# HC and LC variants against a Mycoplasmoides HPF/RaiA family protein

The target was an HPF/RaiA family ribosome-associated protein from Mycoplasmoides.

Target sequence: MTNLNLQIRWKNMDKDVLAEEYFYNKITKLLDFNFVNVDEKFKAEITYYAKSNKYKSSLSFAIKGRPDVHAKSNEYSNLQHSINELVEKTLDQLRRIKTQFKNN

Starting antibody Fv, heavy chain (HC) and light chain (LC), each numbered sequentially: VH: EVQLQQSGPDLVKPGASVKISCKTSGYTFTNYIMHWVKQSHGKSLEWIGGISPELGYASYNQKFKDKATMTVDKSSSTGYMELRSLTSEDSAVYYCTRGEFKKRSGNGLSYWGQGTLVTVSS VL: DIQMTQTTSSLSASLGDRVTITCSASQGISNYLNWYQQKPDGTVKLLIYYASRLQSGVPSRFSGSGSGTDYSLTISNLEPEDIATYYCQQSYSLPLTFGGGTKLEIK

Computed backbone of the complex, before any changes:
């Protein structure tokens, strides 16, 4: 039922349909934060590095009353591990922002 | 050499369950998705689902969501698929296969197990 | 779900022939189209991925072409070991779906 606007740029690789589904499902948790608007565009990039045979992912989106959120994963040989780290880092940022709103 | 070795054929009764194994070798198990495919007699191939061994995340074809459960054992580099509440419609050959998601793979299913025949008898 | 159609279910050809097997999708799939060979013993092998890319270890007599909704697999010099059923499959969206197959026989 989530109507999240996720745009993924696949750099130096083909679209990976399971990774796309995994990413989409993982980032729906970002909507648990009331300052994250479902109508925002979530911009992601997944990059393959041929020389190291590794992947990196990134995510950017706007939030209410604050500068845009930007997160990046480390490089991993497993793409879904890259996505998992990215989402956890994003959730960690949002949790810190939520605490700031409560204390203000 | 990449190999996917499946468990042998099963003859099972309606209402029972069966668990098919797919032991892998020749590659890093956790770096690739394991997919499962059904082929009924005289019919085409149907994608059941795929599972990430690293994360345990599974994606199912909605048609099989209530029929199949995929799991993995990272320590033995083995994937499993359990089929439950078996009926004659579940009689088929079942394949495990390795998905290619690296480096311009087209999401191809690059290596296949030999298939496991499941026969559901009355 | 994206339906994949192989209208020719069976095809007979002579050794040395050039054979073309076609496949169509119910919507555009942006070249996310793969071809598989299934031998009579049930062995399945990836031949072509991303419409036209040859899988490692596959003879160069196999080639793929097409775009949008319409794709083809060509065997340029039919060999006896090419007796098999050939399946197309889209990987543009989930669920992954296969064509009905084209059985190739030698005359």
């Amino acid at each position: 039922m989530t109507n999240l606007n996720l745009q993924i740029r696949w750099k130096n690789m083909d679209k990976d349909v399971l990774a796309e589904e995994y990413f989409y499902n993982k980032i729906t948790k970002l909507l648990d934060f009331n300052f994250v608007n479902v109508d925002e565009k979530f911009k992601a990039e997944i990059t393959y590095y041929a020389k190291s045979n590794k992947y990196k992912s990134s995510l950017s989106f706007a939030i209410k009353g604050r500068p845009d959120v930007h997160a990046k994963s480390n490089e991993y040989s497993n793409l879904q591990h890259s996505i998992n780290e990215l989402v956890e880092k994003t959730l960690d940022q949002l949790r810190r922002i939520k605490t700031q709103f409560k204390n203000n | 050499e990449v190999q996917l070795q499946q468990s042998g054929p099963d003859l099972v009764k309606p209402g029972a369950s069966v668990k098919i194994s797919c032991k892998t070798s020749g590659y890093t198990f956790t770096n690739y998705i394991m997919h499962w495919v059904k082929q009924s007699h005289g019919k085409s191939l149907e994608w059941i689902g795929g599972i990430s061994p690293e994360l345990g995340y599974a994606s199912y074809n909605q048609k099989f969501k209530d029929k199949a459960t995929m799991t993995v054992d990272k320590s033995s580099s083995t994937g499993y698929m359990e089929l439950r509440s078996l009926t004659s419609e579940d009689s088929a050959v079942y394949y495990c296969t390795r998905g290619e998601f690296k480096k311009r793979s087209g999401n191809g299913l690059s290596y296949w197990g030999q298939g496991t025949l499941v026969t559901v008898s009355s | 779900d994206i339906q994949m159609t192989q209208t020719t279910s069976s095809l007979s050809a002579s050794l040395g022939d050039r054979v073309t097997i076609t496949c169509s999708a119910s919507q555009g799939i942006s070249n996310y189209l793969n071809w598989y060979q299934q031998k009579p013993d049930g062995t399945v092998k990836l031949l072509i991925y991303y419409a036209s890319r040859l899988q490692s270890g596959v003879p160069s007599r196999f080639s793929g072409s097409g775009s949008g909704t319409d794709y083809s697999l060509t065997i340029s010099n039919l060999e006896p070991e090419d007796i098999a059923t050939y399946y197309c499959q889209q990987s543009y969206s989930l669920p992954l779906t296969f064509g009905g197959g084209t059985k190739l026989e030698i005359k």

Every structure and every outcome below was computed, not measured.

## LC CDR-L3 at target K15

The first variant carried LC Y92->D. In the starting design, Y92 lay against target K15 and made a backbone H-bond to it. Given this swap, the model would expect binding that is improved, and the variant became the parent. D92 kept the backbone H-bond and added a salt bridge with K15. An acidic side chain facing a lysine is a likely reason for the predicted gain.

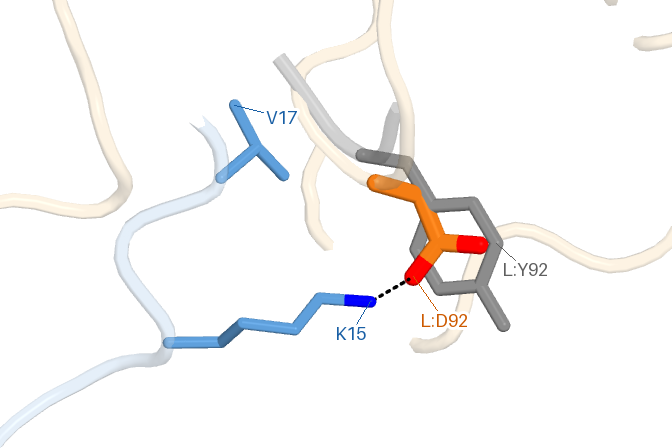
LC Y92->D beside target K15 and V17, with the old side chain in gray, the new one in orange and the target's residues in blue. The close-ups each come from a single predicted structure, whose polar contacts are dashed; the text follows the consensus of the predictions, so the two can differ.

## HC CDR-H2 and CDR-H3 across the helices and loops

The next variant combined HC E54->G + L55->V + G106->I. E54 contacted target N78 and H81 and H-bonded to H81, L55 sat against Y22 and Q80, and G106 made a backbone H-bond to D14. One would expect this variant, compared with the running best, to bind the target more weakly; the parent was kept. G54 reached H81 only through a backbone H-bond, while V55 covered Y22, Q80 and H81. I106 leaned on M13 and D16, but the backbone H-bonds to D14 from positions 105 and 106 were both gone. Those lost polar contacts may explain the prediction, though the three swaps were not separated.

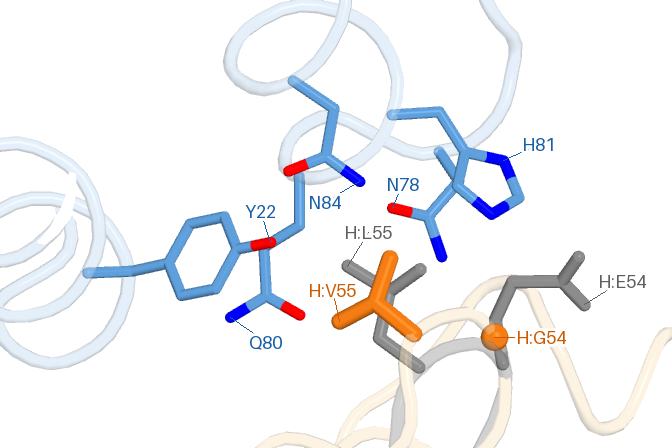
HC L55->V and E54->G near target Y22, N78, Q80, H81 and N84.

HC Y57->V + F101->W and LC L94->W were then tried together. Y57 H-bonded to target E21 and N25 and stacked against Y22. F101 contacted D16 and made a backbone H-bond to Y55, and L94 filled a spot beside V17, L18 and E21. The combined change was predicted to hurt badly, so the parent stood. The model could not settle on a bound arrangement, leaving no reliable new contacts to read. Valine cannot replace tyrosine's H-bonds and tryptophan is much bulkier than leucine, so either could have contributed.

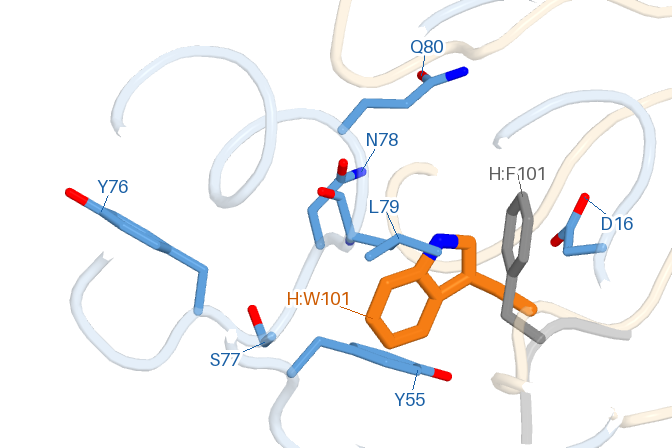
HC F101->W, with the variant laid onto the earlier design's pose, near target D16, Y55, Y76, S77, N78, L79 and Q80.

HC I33->V + F101->V came next. I33 rested on target L18, while F101 contacted D16 and made a backbone H-bond to Y55. Checked in silico, the pair looked like a binder upgrade and became the new parent. V33 stayed on L18, but V101 only grazed D16 and lost the bond to Y55. HC Y57 gained contact with E21, while the T30 backbone H-bond to N78 and the E54 H-bond to H81 disappeared. With more contacts lost than gained, the interface does not explain the predicted improvement.

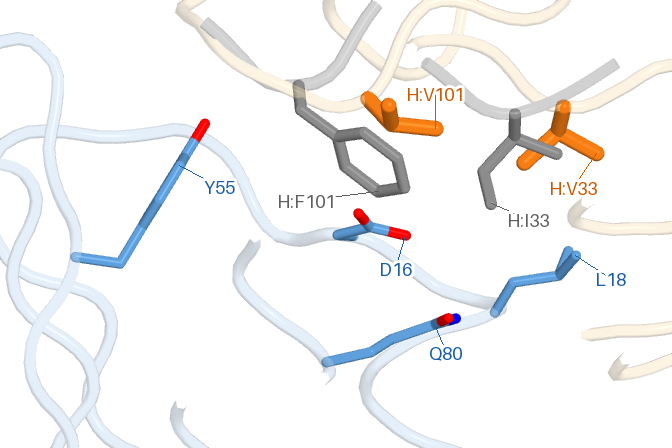
HC F101->V and I33->V near target D16, L18, Y55 and Q80.

The following variant joined HC S59->N + S105->N with LC Y50->G. S59 H-bonded to target E21, S105 made a backbone H-bond to D14, and LC Y50 touched D14 lightly. Given these swaps, the model would expect binding that is greatly diminished, and the parent was unchanged. N59 turned to L18 instead of E21, N105 kept only a glancing contact with D14, and G50 had no lasting one. HC Y57 also lost its H-bond to E21 and its packing there. Leaving the acidic E21 without its polar partners is a plausible cause, but the swaps cannot be ranked.

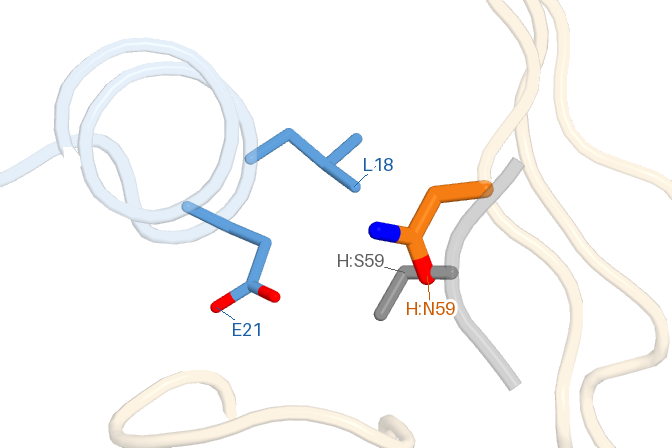
HC S59->N near target L18 and E21.

## Both chains around target D14, K15 and H81

HC L55->V was tested with LC Y50->A + D92->E. L55 sat on target Q80 and H81, Y50 made light contact with D14, and D92 held K15 through a backbone H-bond and a salt bridge. One would expect this variant, compared with the running best, to bind the target about as tightly, so it was not carried forward. V55 kept Q80 alone and A50 had no steady contact, but E92 preserved both links to K15. HC E54 regained its H-bond to H81, K103 reached N12, and R104 added a backbone H-bond to D14. Glutamate's matching negative charge probably helped to hold the K15 contact.

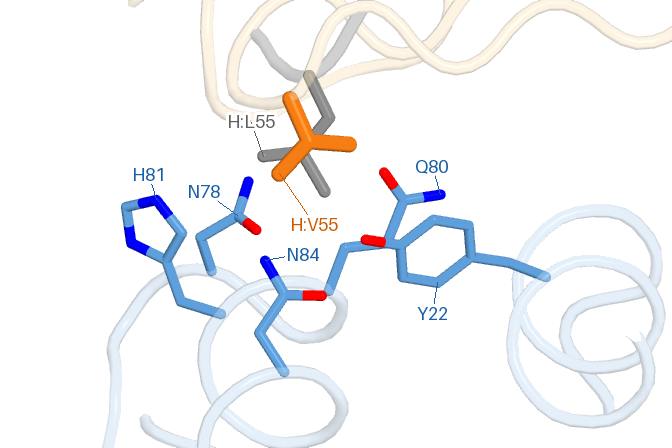
HC L55->V near target Y22, N78, Q80, H81 and N84.

HC E54->D + S105->G followed. E54 had only slight contact with target N78 and H81, and S105 made its backbone H-bond to D14. The change was predicted to hurt severely; the parent remained in place. Yet D54 H-bonded to H81, G105 kept the bond to D14, and HC H35 gained contact with L18. These contacts give no account of the large predicted loss.

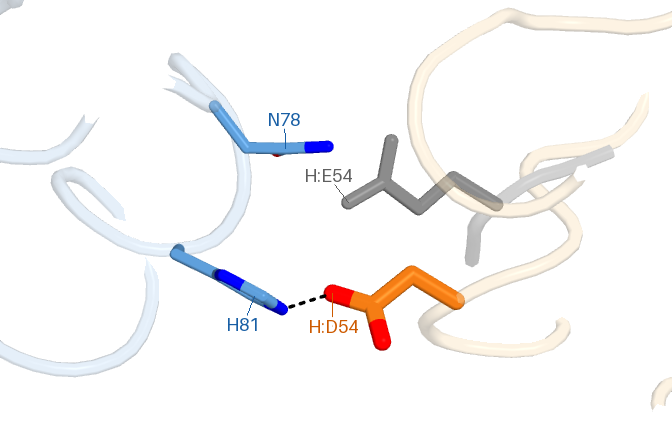
HC E54->D near target N78 and H81.

Another variant carried HC L55->S + G106->R and LC L94->K. L55 covered target Q80 and H81, G106 made a backbone H-bond to D14, and L94 nestled against V17, L18 and E21. Checked in silico, the set looked like a severe binder downgrade, and the parent was retained. No dependable bound arrangement emerged. Replacing two hydrophobic leucines with polar side chains may have weakened the fit, but the part played by each swap is unknown.

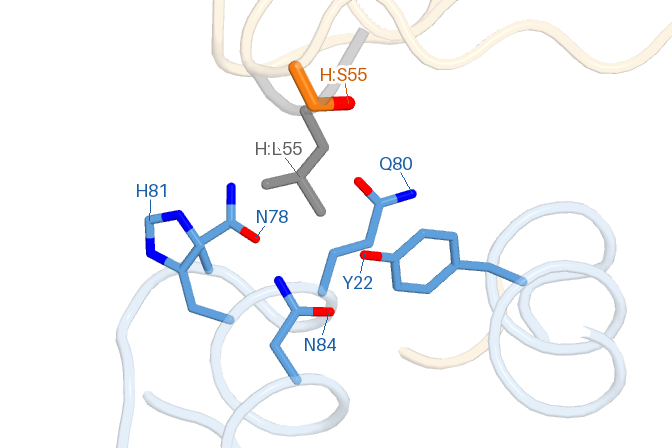
HC L55->S, with the variant laid onto the earlier design's pose, near target Y22, N78, Q80, H81 and N84.

## HC G50 beside target L18

HC G50->K was made alone. G50 had only passing contact with target L18. Given this swap, the model would expect binding that is greatly diminished, and the parent did not change. The bound arrangement was lost from the prediction. A long, charged side chain introduced beside a hydrophobic leucine is a likely reason.

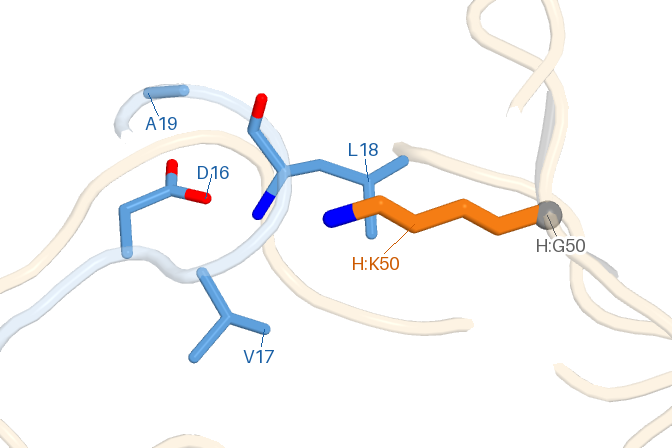
HC G50->K, with the variant laid onto the earlier design's pose, near target D16, V17, L18 and A19.

## HC CDR-H3 along target M13 to L18

HC N107->M was also a single swap. The N107 side chain H-bonded to the backbone of target K15. One would expect this variant, compared with the running best, to bind the target more weakly; the parent was kept. M107 found D16 and L18 but lost the H-bond. Methionine's nonpolar side chain could not supply that polar contact, which may account for the decline.

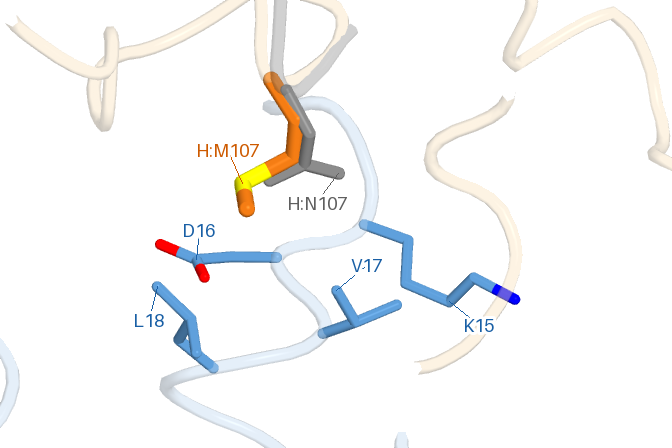
HC N107->M near target K15, D16, V17 and L18.

HC S105->G was next examined by itself. S105 made a backbone H-bond to target D14. The swap was predicted to hurt, and the parent stood. G105 brushed M13 and D14 without keeping the H-bond, a loss that may underlie the result.

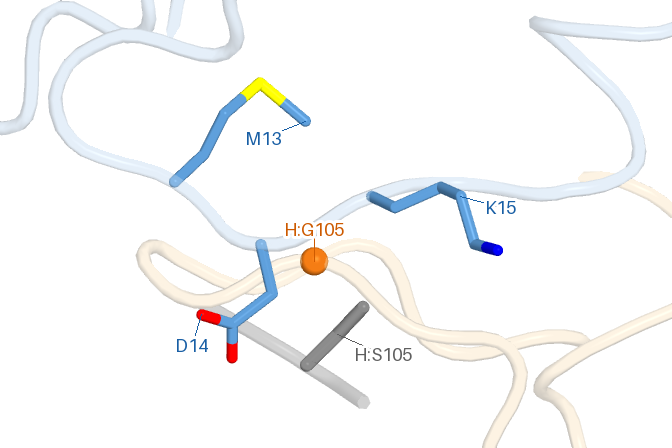
HC S105->G, with the old binder laid onto the new pose, near target M13, D14 and K15.

## HC position 54 and its companions

HC E54->D was paired with LC S30->D. E54 lightly contacted target N78 and H81, while S30 had no steady target contact. Checked in silico, the pair looked like a wash, and the parent was not replaced. D54 H-bonded to N78; D30 still met nothing on the target. Aspartate keeps glutamate's negative charge, which may be why the first swap was tolerated.

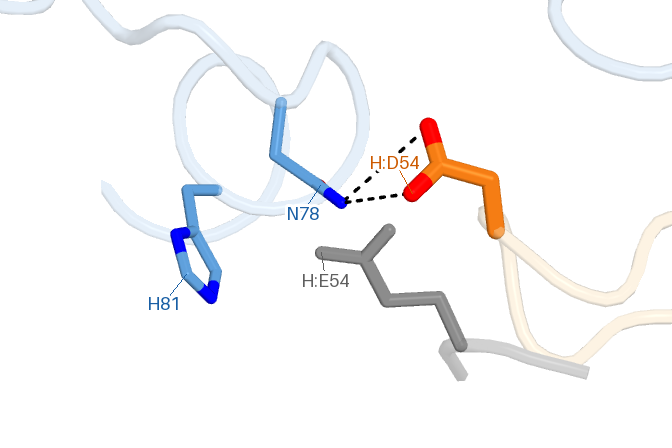
HC E54->D from the pair with LC S30->D, near target N78 and H81.

HC S105->N was then joined to LC L94->M. S105 held target D14 through a backbone H-bond, and L94 contacted V17, L18 and E21. Given these swaps, the model would expect binding that is greatly diminished; the parent was unchanged. M94 kept all three neighbors, whereas N105 only skimmed D14. The lost H-bond at 105 is the more visible suspect, but neither swap was isolated.

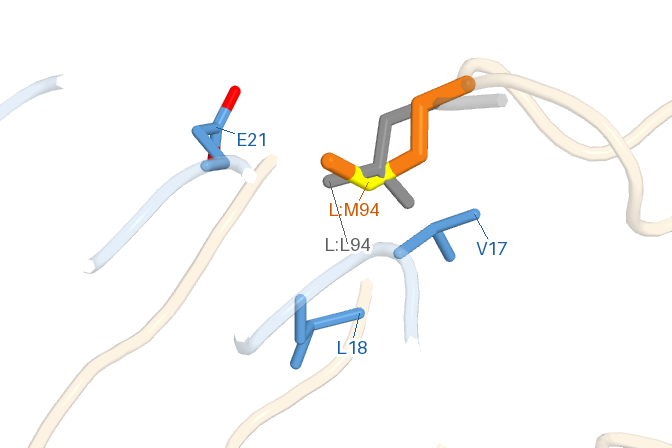
LC L94->M near target V17, L18 and E21.

HC E54->D + S105->G + G108->D formed the next variant. E54 had light contact with target N78 and H81, S105 made a backbone H-bond to D14, and G108 had no steady target contact. One would expect this variant, compared with the running best, to bind the target more tightly, and it became the parent. D54 H-bonded to both N78 and H81, and G105 kept its bond to D14. Elsewhere, HC Y57 lost its packing on E21, G106 its backbone H-bond to D14, and N107 its H-bond to the K15 backbone. The first two swaps without G108->D had been predicted far weaker than the same parent, so D108 made the difference in this setting. It touched nothing on the target, however, and the contacts do not show how.

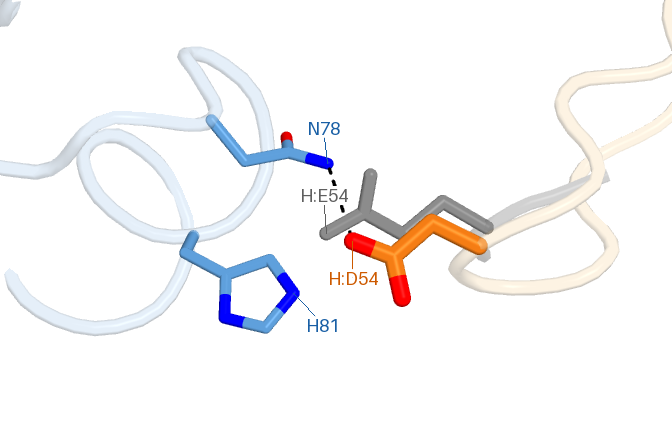
HC E54->D from the variant with S105->G and G108->D, near target N78 and H81.

## LC tyrosines and the HC K103 region

LC Y32->N + Y50->S were tried together. Y32 lay against target D14 and K15, and its side chain H-bonded to the K15 backbone; Y50 made slight contact with D14. The change was predicted to hurt, leaving the parent in place. N32 only grazed K15, while S50 gained an H-bond to D14. Losing the large aromatic surface of Y32 may have outweighed that gain, although the pair was not split.

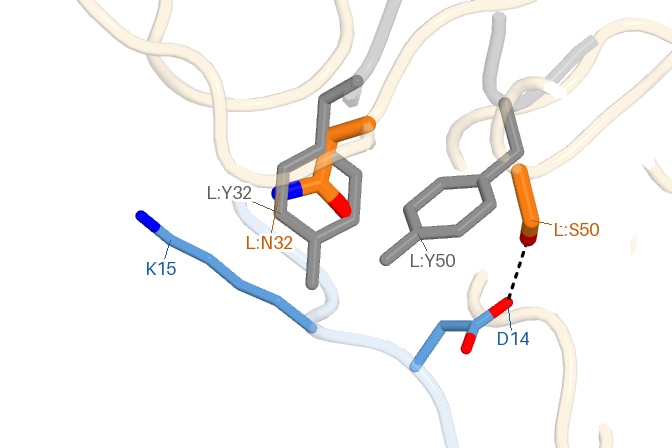
LC Y32->N and Y50->S near target D14 and K15.

HC K103->Y + R104->S were combined with LC D92->E. K103 contacted target M13, Y48 and Y55, H-bonded to Y55, and shared a backbone-backbone H-bond with D14. R104 touched D14 lightly, and D92 held K15 by a backbone H-bond and a salt bridge. Checked in silico, the set looked like a binder downgrade, and the parent was retained. Y103 kept the D14 bond but packed only on Y48; S104 stayed marginal, and E92 preserved both K15 links. HC T30 and N31 gained contacts with N78 and S77, L55 exchanged H81 for Y22, and D54 lost its H-bond to N78. Tyrosine lacks lysine's positive charge and flexible reach, a possible reason for the narrower contact at 103.

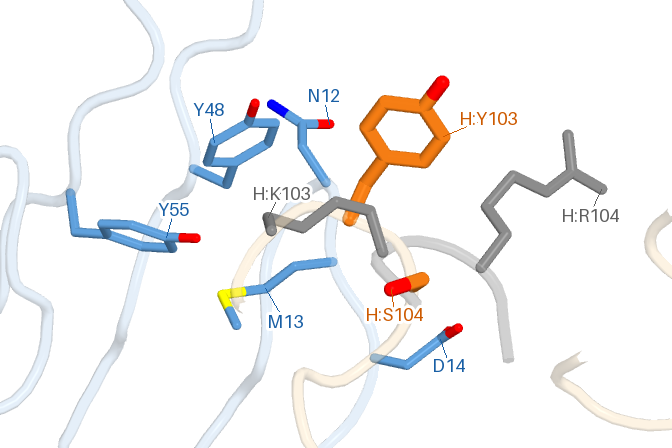
HC K103->Y and R104->S near target N12, M13, D14, Y48 and Y55.

## The best predicted design

The best design was the variant that introduced HC D54, G105 and D108 together. It also carried HC V33 and V101 and LC D92, and was predicted to bind far better than the starting design.

Best design, HC and LC: VH: EVQLQQSGPDLVKPGASVKISCKTSGYTFTNYVMHWVKQSHGKSLEWIGGISPDLGYASYNQKFKDKATMTVDKSSSTGYMELRSLTSEDSAVYYCTRGEVKKRGGNDLSYWGQGTLVTVSS VL: DIQMTQTTSSLSASLGDRVTITCSASQGISNYLNWYQQKPDGTVKLLIYYASRLQSGVPSRFSGSGSGTDYSLTISNLEPEDIATYYCQQSDSLPLTFGGGTKLEIK

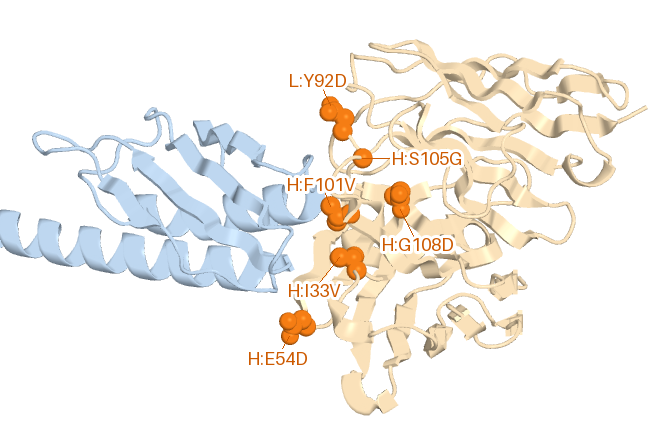
The whole final complex, with the target in pale blue, the binder in pale orange and the side chains that differ from the start as orange spheres.

## What this target wants from a binder

The predictions favored an acidic side chain at LC 92 to meet target K15. Aspartate helped on its own, and glutamate kept the same contacts. They also favored keeping LC Y32 for its aromatic contact and H-bond at K15, and LC L94 as a medium-sized hydrophobic beside V17 and L18. Tryptophan, lysine and methionine at 94 all appeared in much weaker variants, though never alone. LC Y50 seemed less critical, since alanine there was tolerated in one combination.

On HC, Y57 and S59 supplied polar contacts to the acidic E21, and N107 supplied them to the loop and helix start around D16 and V17. Methionine at 107 was unfavorable by itself. K103 suited the tyrosine-lined patch at Y48 and Y55. An acidic residue at 54 suited N78 and H81, but aspartate's outcome depended on its companions. A hydrophobic residue at 55 seemed preferable to serine.

HC G50 should stay small, as lysine alone was strongly disfavored. G106 is best left alone too, since isoleucine and arginine appeared only in weaker combinations. Valines at 33 and 101 were favored as a pair. Glycine at 105 was unfavorable alone and acceptable only alongside D54 and D108, a reminder that a swap should be judged in its setting.